# Supplementary note: sequence changes in a minibinder against Helicobacter MobA

## Target and site

The target is the molybdopterin-guanine dinucleotide biosynthesis protein MobA from Helicobacter, possibly a single domain of it. MobA enzymes attach a guanine nucleotide to the molybdenum cofactor. The binder is a 71-residue minibinder. Structures and shifts in binding alike were computed; none was measured.

Target sequence: MQELSCVLLCGGRSSRMQVQGQQFDKALLPFKDTTLLEHQHTKLKQWFQRVYISCKQPYSFKAAYLIEATSHFNPLVGMAHALSTLKAPLIFIPVDMPFISKESLLKLYENRPKACLIYLKSAEGFYLPNLCQLTALSYLKEALASGQEKVGALFQQIGFGVEVQESKEFSNLNTYIDYTEALNG

Starting binder sequence: MRYAEMSDEDFDAFIREQARAGNMDKVFDALGKRGSVVIEIDDDKIVANFARYRRENGSRPSLEEIRRALQ

Predicted complex (target, then binder):
């Protein structure tokens, strides 16, 4: 797994959090003495050769930034852009899933021969972390050209889902309550 | 200048040079005209210039502003 590159997705539909009538970039939320994004980037750099931050504009710390200038809220757009630009197999991680474990990412890696896209699922549904081979790019482009917006539908159509037990590692920080609970443990 | 025609390496070097010099309006204009690109930021002065630009233009809140809003 160390030899793979990882892309940290910051620009998707769930990139904003509404708190008391204001919208905030989740990437900039205070987390573990830094920001959510910087925490995630530091953690992932221990597990992957390269970690890219997919975003519209660079953030204010040292990193590799994968810039996508077009406006979008669909993570499939960011995934297609990353595969097209980096031309390599990639693991995609959303910024708002700070507790994702190395062990769960290893399950993506270990199953990489089974399909062009490997994702994690449980009884509750699918999770966004996934591994794409470069061959997934053509399917992503086709889905986007046809107006496909449902990530889970595409994952089920072209991917292989690895069964995992639901746990806190797959929690997204979607609401202020989710975020405050994550801070307190 | 034709940003879309530059090599990836030349464009990255241009962005880093302009960002280090503090020419942030030119940086964002070039990024917008280029579209898709990988940019490496490995310089403290570049980081500081991005941070200053964002404070002055209100495009991203500081950590303190976020903390105040979250209480």

The binder's first strand lay along the target strand A63–E68, with backbone hydrogen bonds from binder V37, I39 and I41 to target I67, Y65 and A63. Beside it, binder E40 formed a salt bridge with target R50, and D44 formed one with target K62. Binder helix 3 covered the target loop Q57–K62. Binder helix 4 rested on a largely apolar patch that included target V19, F24, L28, P30, Y176 and Y179.

Each mutant below is compared with the parent, the best design up to that point.

## D42E

The swap was at D42, in the loop between the binder's first strand and helix 3, where it made only slight contact with target K62. D42E likely made the binder far looser than the parent, by prediction, and the parent was kept. The model gave no trustworthy placement for E42. The charge was unchanged, so contacts do not explain the loss; the longer side chain may simply have suited the loop less well.

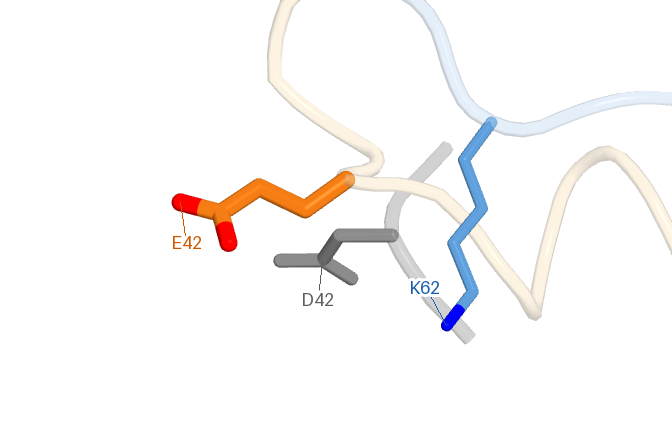
Close-up of D42E laid onto the earlier design's pose, with the old side chain gray, the new one orange and target K62 blue. In every panel, a dashed line is a polar contact in that particular model; a bond that most other predictions lack is treated as absent in the text.

## F28Y and F50D

Two binder phenylalanines were swapped: F28 in helix 2, which packed on target Q57, and F50 in helix 3, which packed on target P58. Carrying F28Y and F50D, the binder was probably much weaker than the parent, as modelled, and neither swap was kept. No reliable pose emerged. A charged aspartate in place of an aromatic ring against P58 is a plausible cause, but the pair cannot be separated.

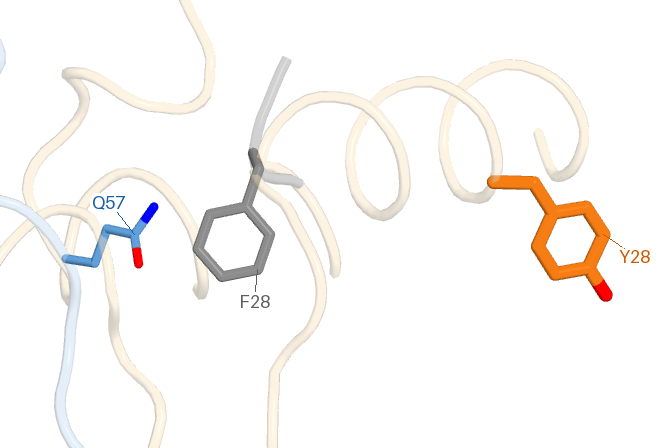
Close-up of F28Y laid onto the earlier design's pose, with target Q57.

## L31I and D44L

In helix 2, L31 packed on target P58; in helix 3, D44 held its salt bridge with target K62. In the L31I, D44L mutant, predicted recognition of the target was clearly poorer, and the parent stood. The interface could not be placed with confidence. Leucine has no charge to offer K62, which may have mattered more than the mild change at 31, though the two were not tested apart.

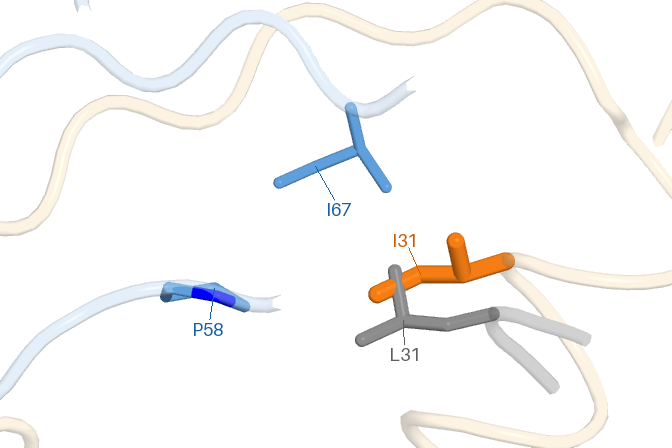
Close-up of L31I, with target P58 and I67.

## P61Y

P61 sat in the loop before helix 4 and packed on target F24. Flag on P61Y: possible affinity loss, predicted to be large. The parent was retained. The modelled position of Y61 was too uncertain to read contacts from. Tyrosine is much bulkier than proline, and the space near F24 may not have accommodated it.

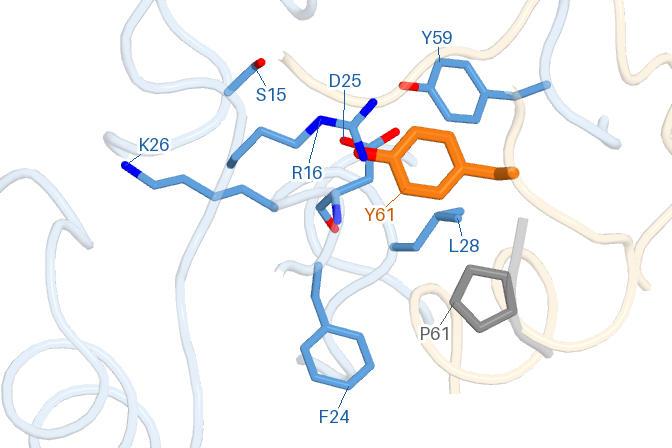
Close-up of P61Y laid onto the earlier design's pose, with target F24, L28, Y59 and neighbouring residues.

## S36V and I39L

Both swaps fell on the binder's first strand. S36 hydrogen-bonded to target H81, and I39 paired backbone to backbone with target Y65. With S36V and I39L acquired, the complex was expected to be less stable, by a clear margin, and the parent went forward unchanged. The prediction offered no dependable pose. Valine's side chain cannot hydrogen-bond as serine's can, which may have contributed; the share due to I39L is unknown.

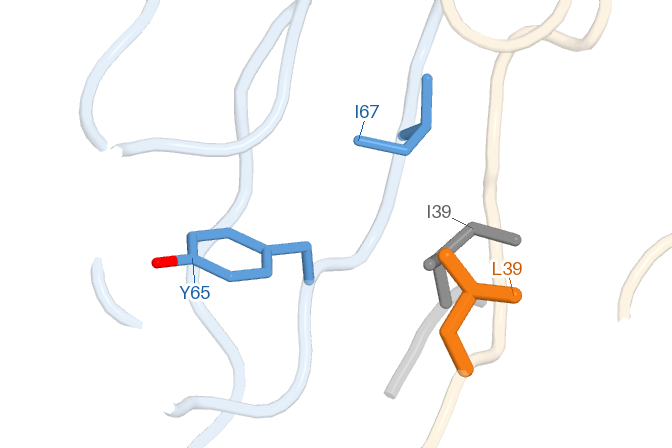
Close-up of I39L laid onto the earlier design's pose, with target Y65 and I67.

## S36F and A69Q

Here S36, still bonded to target H81, was swapped together with A69, a helix 4 residue packed on target F24. S36F and A69Q likely made the binder far looser than the parent, by prediction, so both were dropped. Neither new side chain could be located reliably. Each swap put a larger side chain where a small one had been, and crowding is a reasonable suspicion for the pair.

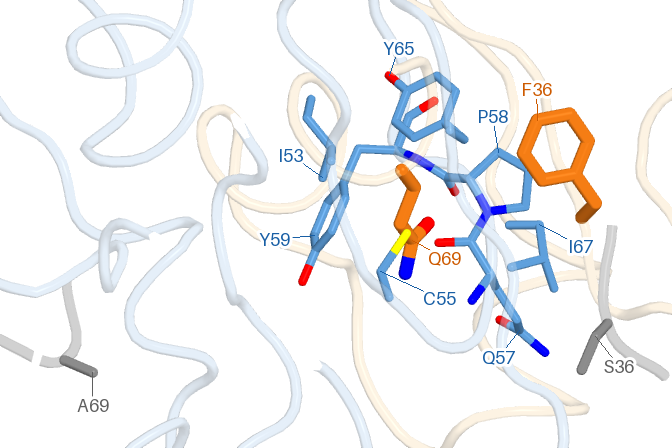
Close-up of S36F and A69Q laid onto the earlier design's pose, with target Y59, Y65, I67 and neighbouring residues.

## S36D

This mutant changed S36 alone, again replacing the residue that hydrogen-bonded to target H81. Carrying S36D, the binder was probably much weaker than the parent, as computed, and the parent remained. Its pose was not credible enough to assign contacts. Target E68 lies close by, so repulsion between two negative charges is a likely contributor.

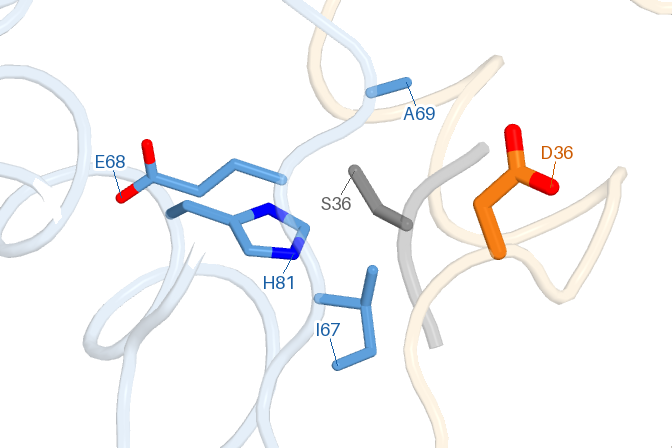
Close-up of S36D, with target I67, E68, A69 and H81.

## V37A

V37, on the first strand, paired backbone to backbone with target I67 and also packed its side chain on that residue. In the V37A mutant, predicted recognition of the target was much better, and A37 was carried forward into a new parent.

A37 kept the backbone pairing but lost the side-chain packing. Nearby, binder G35 gained a backbone pairing with target A69, while S36 now hydrogen-bonded to target E68 and packed on H81 instead of bonding to it. Binder V38 lost its contact with target Y52, and I41 lost its contact with P58. The smaller alanine may have let the strands settle closer together.

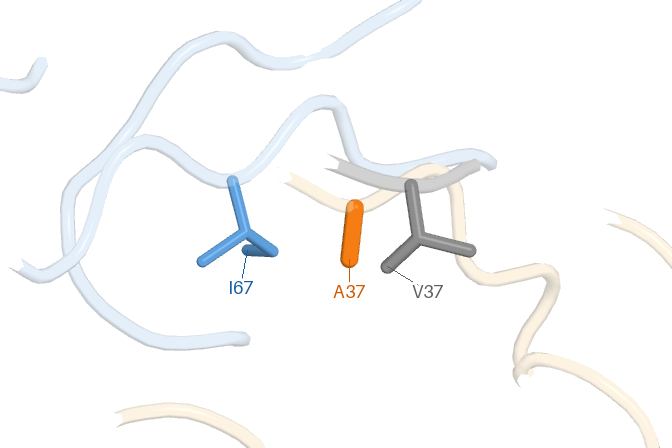
Close-up of V37A, with target I67.

## V47Q

In the new parent, helix 3 residue V47 packed on target F61 and K62. Flag on V47Q: possible affinity loss, predicted to be clear though not drastic. The parent was kept. Q47 still touched F61 and K62, and binder F28 and I39 both gained contact with target P58, so the contacts do not explain the result. A polar amide beside F61 may be less favourable than apolar valine.

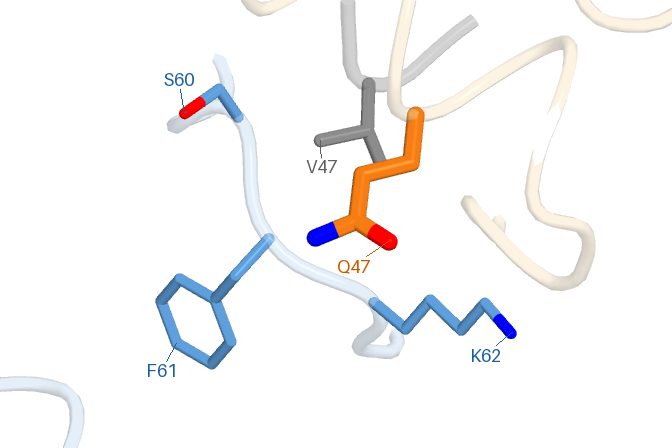
Close-up of V47Q, with target S60, F61 and K62.

## R54K and R67F

R54, in helix 3, used its side chain to hydrogen-bond to the backbone of target P58. R67, in helix 4, only grazed target Y176. With R54K and R67F acquired, the complex was expected to be about as stable as before, and the parent was left as it was. K54 kept the bond to the P58 backbone and added one to target Q57, while F67 packed on target Y176 and Y179. Lysine retains arginine's positive charge, which may be why position 54 tolerated it. The added aromatic contacts brought no predicted net gain.

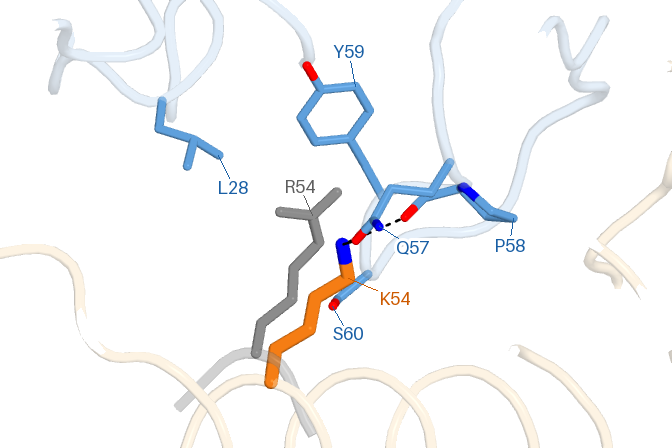
Close-up of R54K, with target L28, Q57, P58, Y59 and S60.

## A51G and Q71W

A51, in helix 3, lightly touched target S60; Q71, at the binder's C-terminus, lightly touched target Q20. A51G and Q71W likely made the binder far looser than the parent, by prediction, and neither was adopted. No convincing pose was found. Glycine tends to loosen helices, which may have weakened helix 3, but the effect of W71 was not isolated.

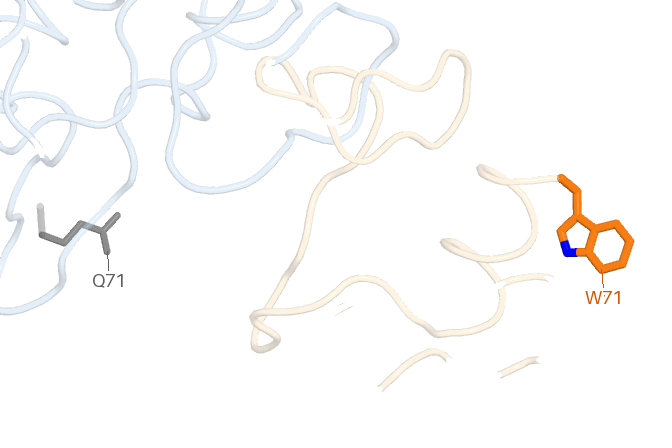
Close-up of Q71W laid onto the earlier design's pose, with no target residue close enough to be drawn.

## S36K and I39W

S36 now hydrogen-bonded to target E68 and packed on H81, while I39 kept its backbone pairing with target Y65. Carrying S36K and I39W, the binder was probably weaker than the parent, as modelled, by a clear margin; the parent held its place. K36 packed on E68 and H81 but lost the hydrogen bond. W39 kept its pairing and added packing on target P58. Elsewhere, binder L31 reached target I67, A37 made a backbone hydrogen bond to H81, and R67 packed on Y176. These gains do not explain the decline, though the lost serine bond may be part of it.

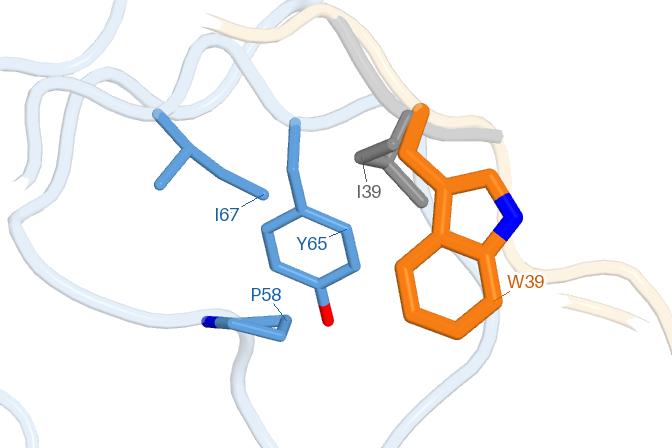
Close-up of I39W, with target P58, Y65 and I67.

## E40D and F50M

E40, on the first strand, formed a salt bridge with target R50 and packed on A64. F50, in helix 3, packed on target P58 and S60. In the E40D, F50M mutant, predicted recognition of the target was essentially intact, and the parent was not replaced. D40 kept the salt bridge but lost contact with A64, as a shorter side chain might. M50 kept both of its contacts, and binder F28 gained one with P58. Retaining charge at 40 and an apolar side chain at 50 probably preserved the interface.

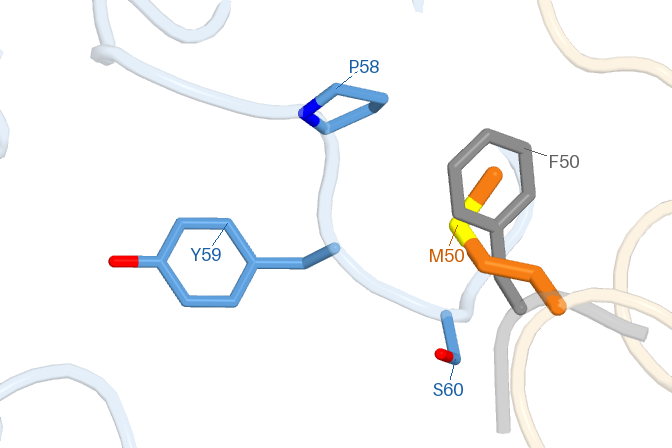
Close-up of F50M, with target P58, Y59 and S60.

## R54Y and I66T

R54 again held the backbone of target P58 through its side chain, and I66, in helix 4, packed on target F24 and P30. Flag on R54Y and I66T: possible affinity gain, predicted to be clear. Both swaps were carried forward, joining A37 in the parent.

Y54 kept the hydrogen bond to the P58 backbone, and T66 kept its packing on F24 and P30. Binder I39 gained packing on target P58 and I67, and V47 gained S60, while F50 lost S60. Tyrosine can hydrogen-bond without carrying a charge, which may have helped, but the gain cannot be assigned to either swap.

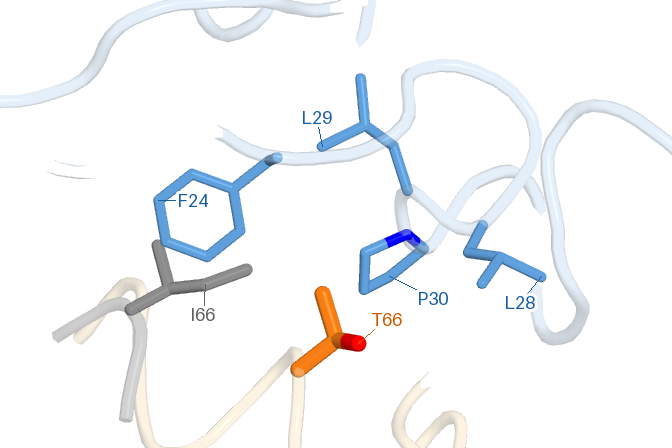
Close-up of I66T, the old binder laid onto the new pose, with target F24, L28, L29 and P30.

## L31Q and V47P

L31 packed on target P58 from helix 2, and V47 packed on target S60, F61 and K62 from helix 3. With L31Q and V47P acquired, the complex was expected to be far less stable, and the parent was unchanged. The new side chains had no dependable position. Proline disrupts helices, and glutamine is polar where leucine was apolar; either could have done the damage.

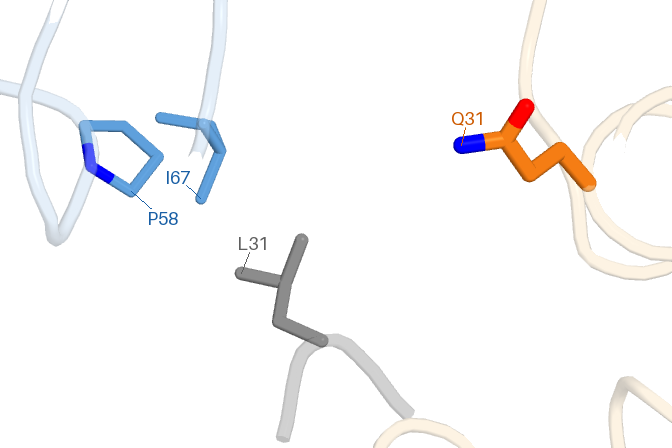
Close-up of L31Q laid onto the earlier design's pose, with target P58 and I67.

## The resulting design

The best design overall was the starting binder with V37A, R54Y and I66T, and it was predicted to bind far better than the start.

Final binder sequence: MRYAEMSDEDFDAFIREQARAGNMDKVFDALGKRGSAVIEIDDDKIVANFARYYRENGSRPSLEETRRALQ

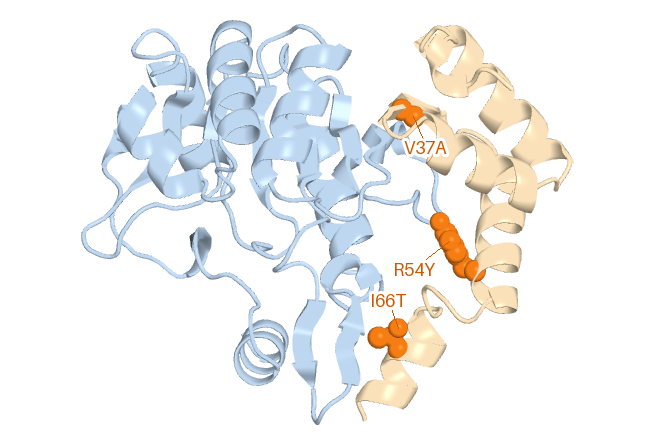
The whole final complex, with the target pale blue, the binder pale orange and the side chains that differ from the start shown as orange spheres.

## What this target wants from a binder

The predictions favored a strand laid along target A63–A69, with a small residue at binder position 37: alanine kept the pairing with I67 and did much better than valine. Position 36 favored serine, which is small and polar. Aspartate failed there on its own, and valine, phenylalanine and lysine each failed alongside a second swap. Isoleucine remained the best choice seen at 39, though leucine and tryptophan were tried only in pairs.

Acidic side chains suited position 40, opposite target R50, where aspartate in a pair was tolerated. They probably suit 44 as well, opposite K62. At 42, aspartate was favored over glutamate.

Against the target loop Q57–K62, the predictions favored apolar side chains at 31, 47 and 50. Glutamine alone was worse at 47, while the evidence against polar or charged residues at 31 and 50 comes from pairs. Position 54 wants a side chain that can hydrogen-bond to the P58 backbone; arginine, lysine and tyrosine all did so, and tyrosine was part of the better pair.

Around target F24 and P30, proline at 61 was favored over tyrosine, alanine at 69 is probably best left small, and 66 accepted threonine. Binder L63 and L70 also packed on this side of the target but were never varied. Above all, the predictions advise against bulk or negative charge at 36, bulk at 61, and proline or glycine within helix 3, with the helix 3 warning resting on paired swaps.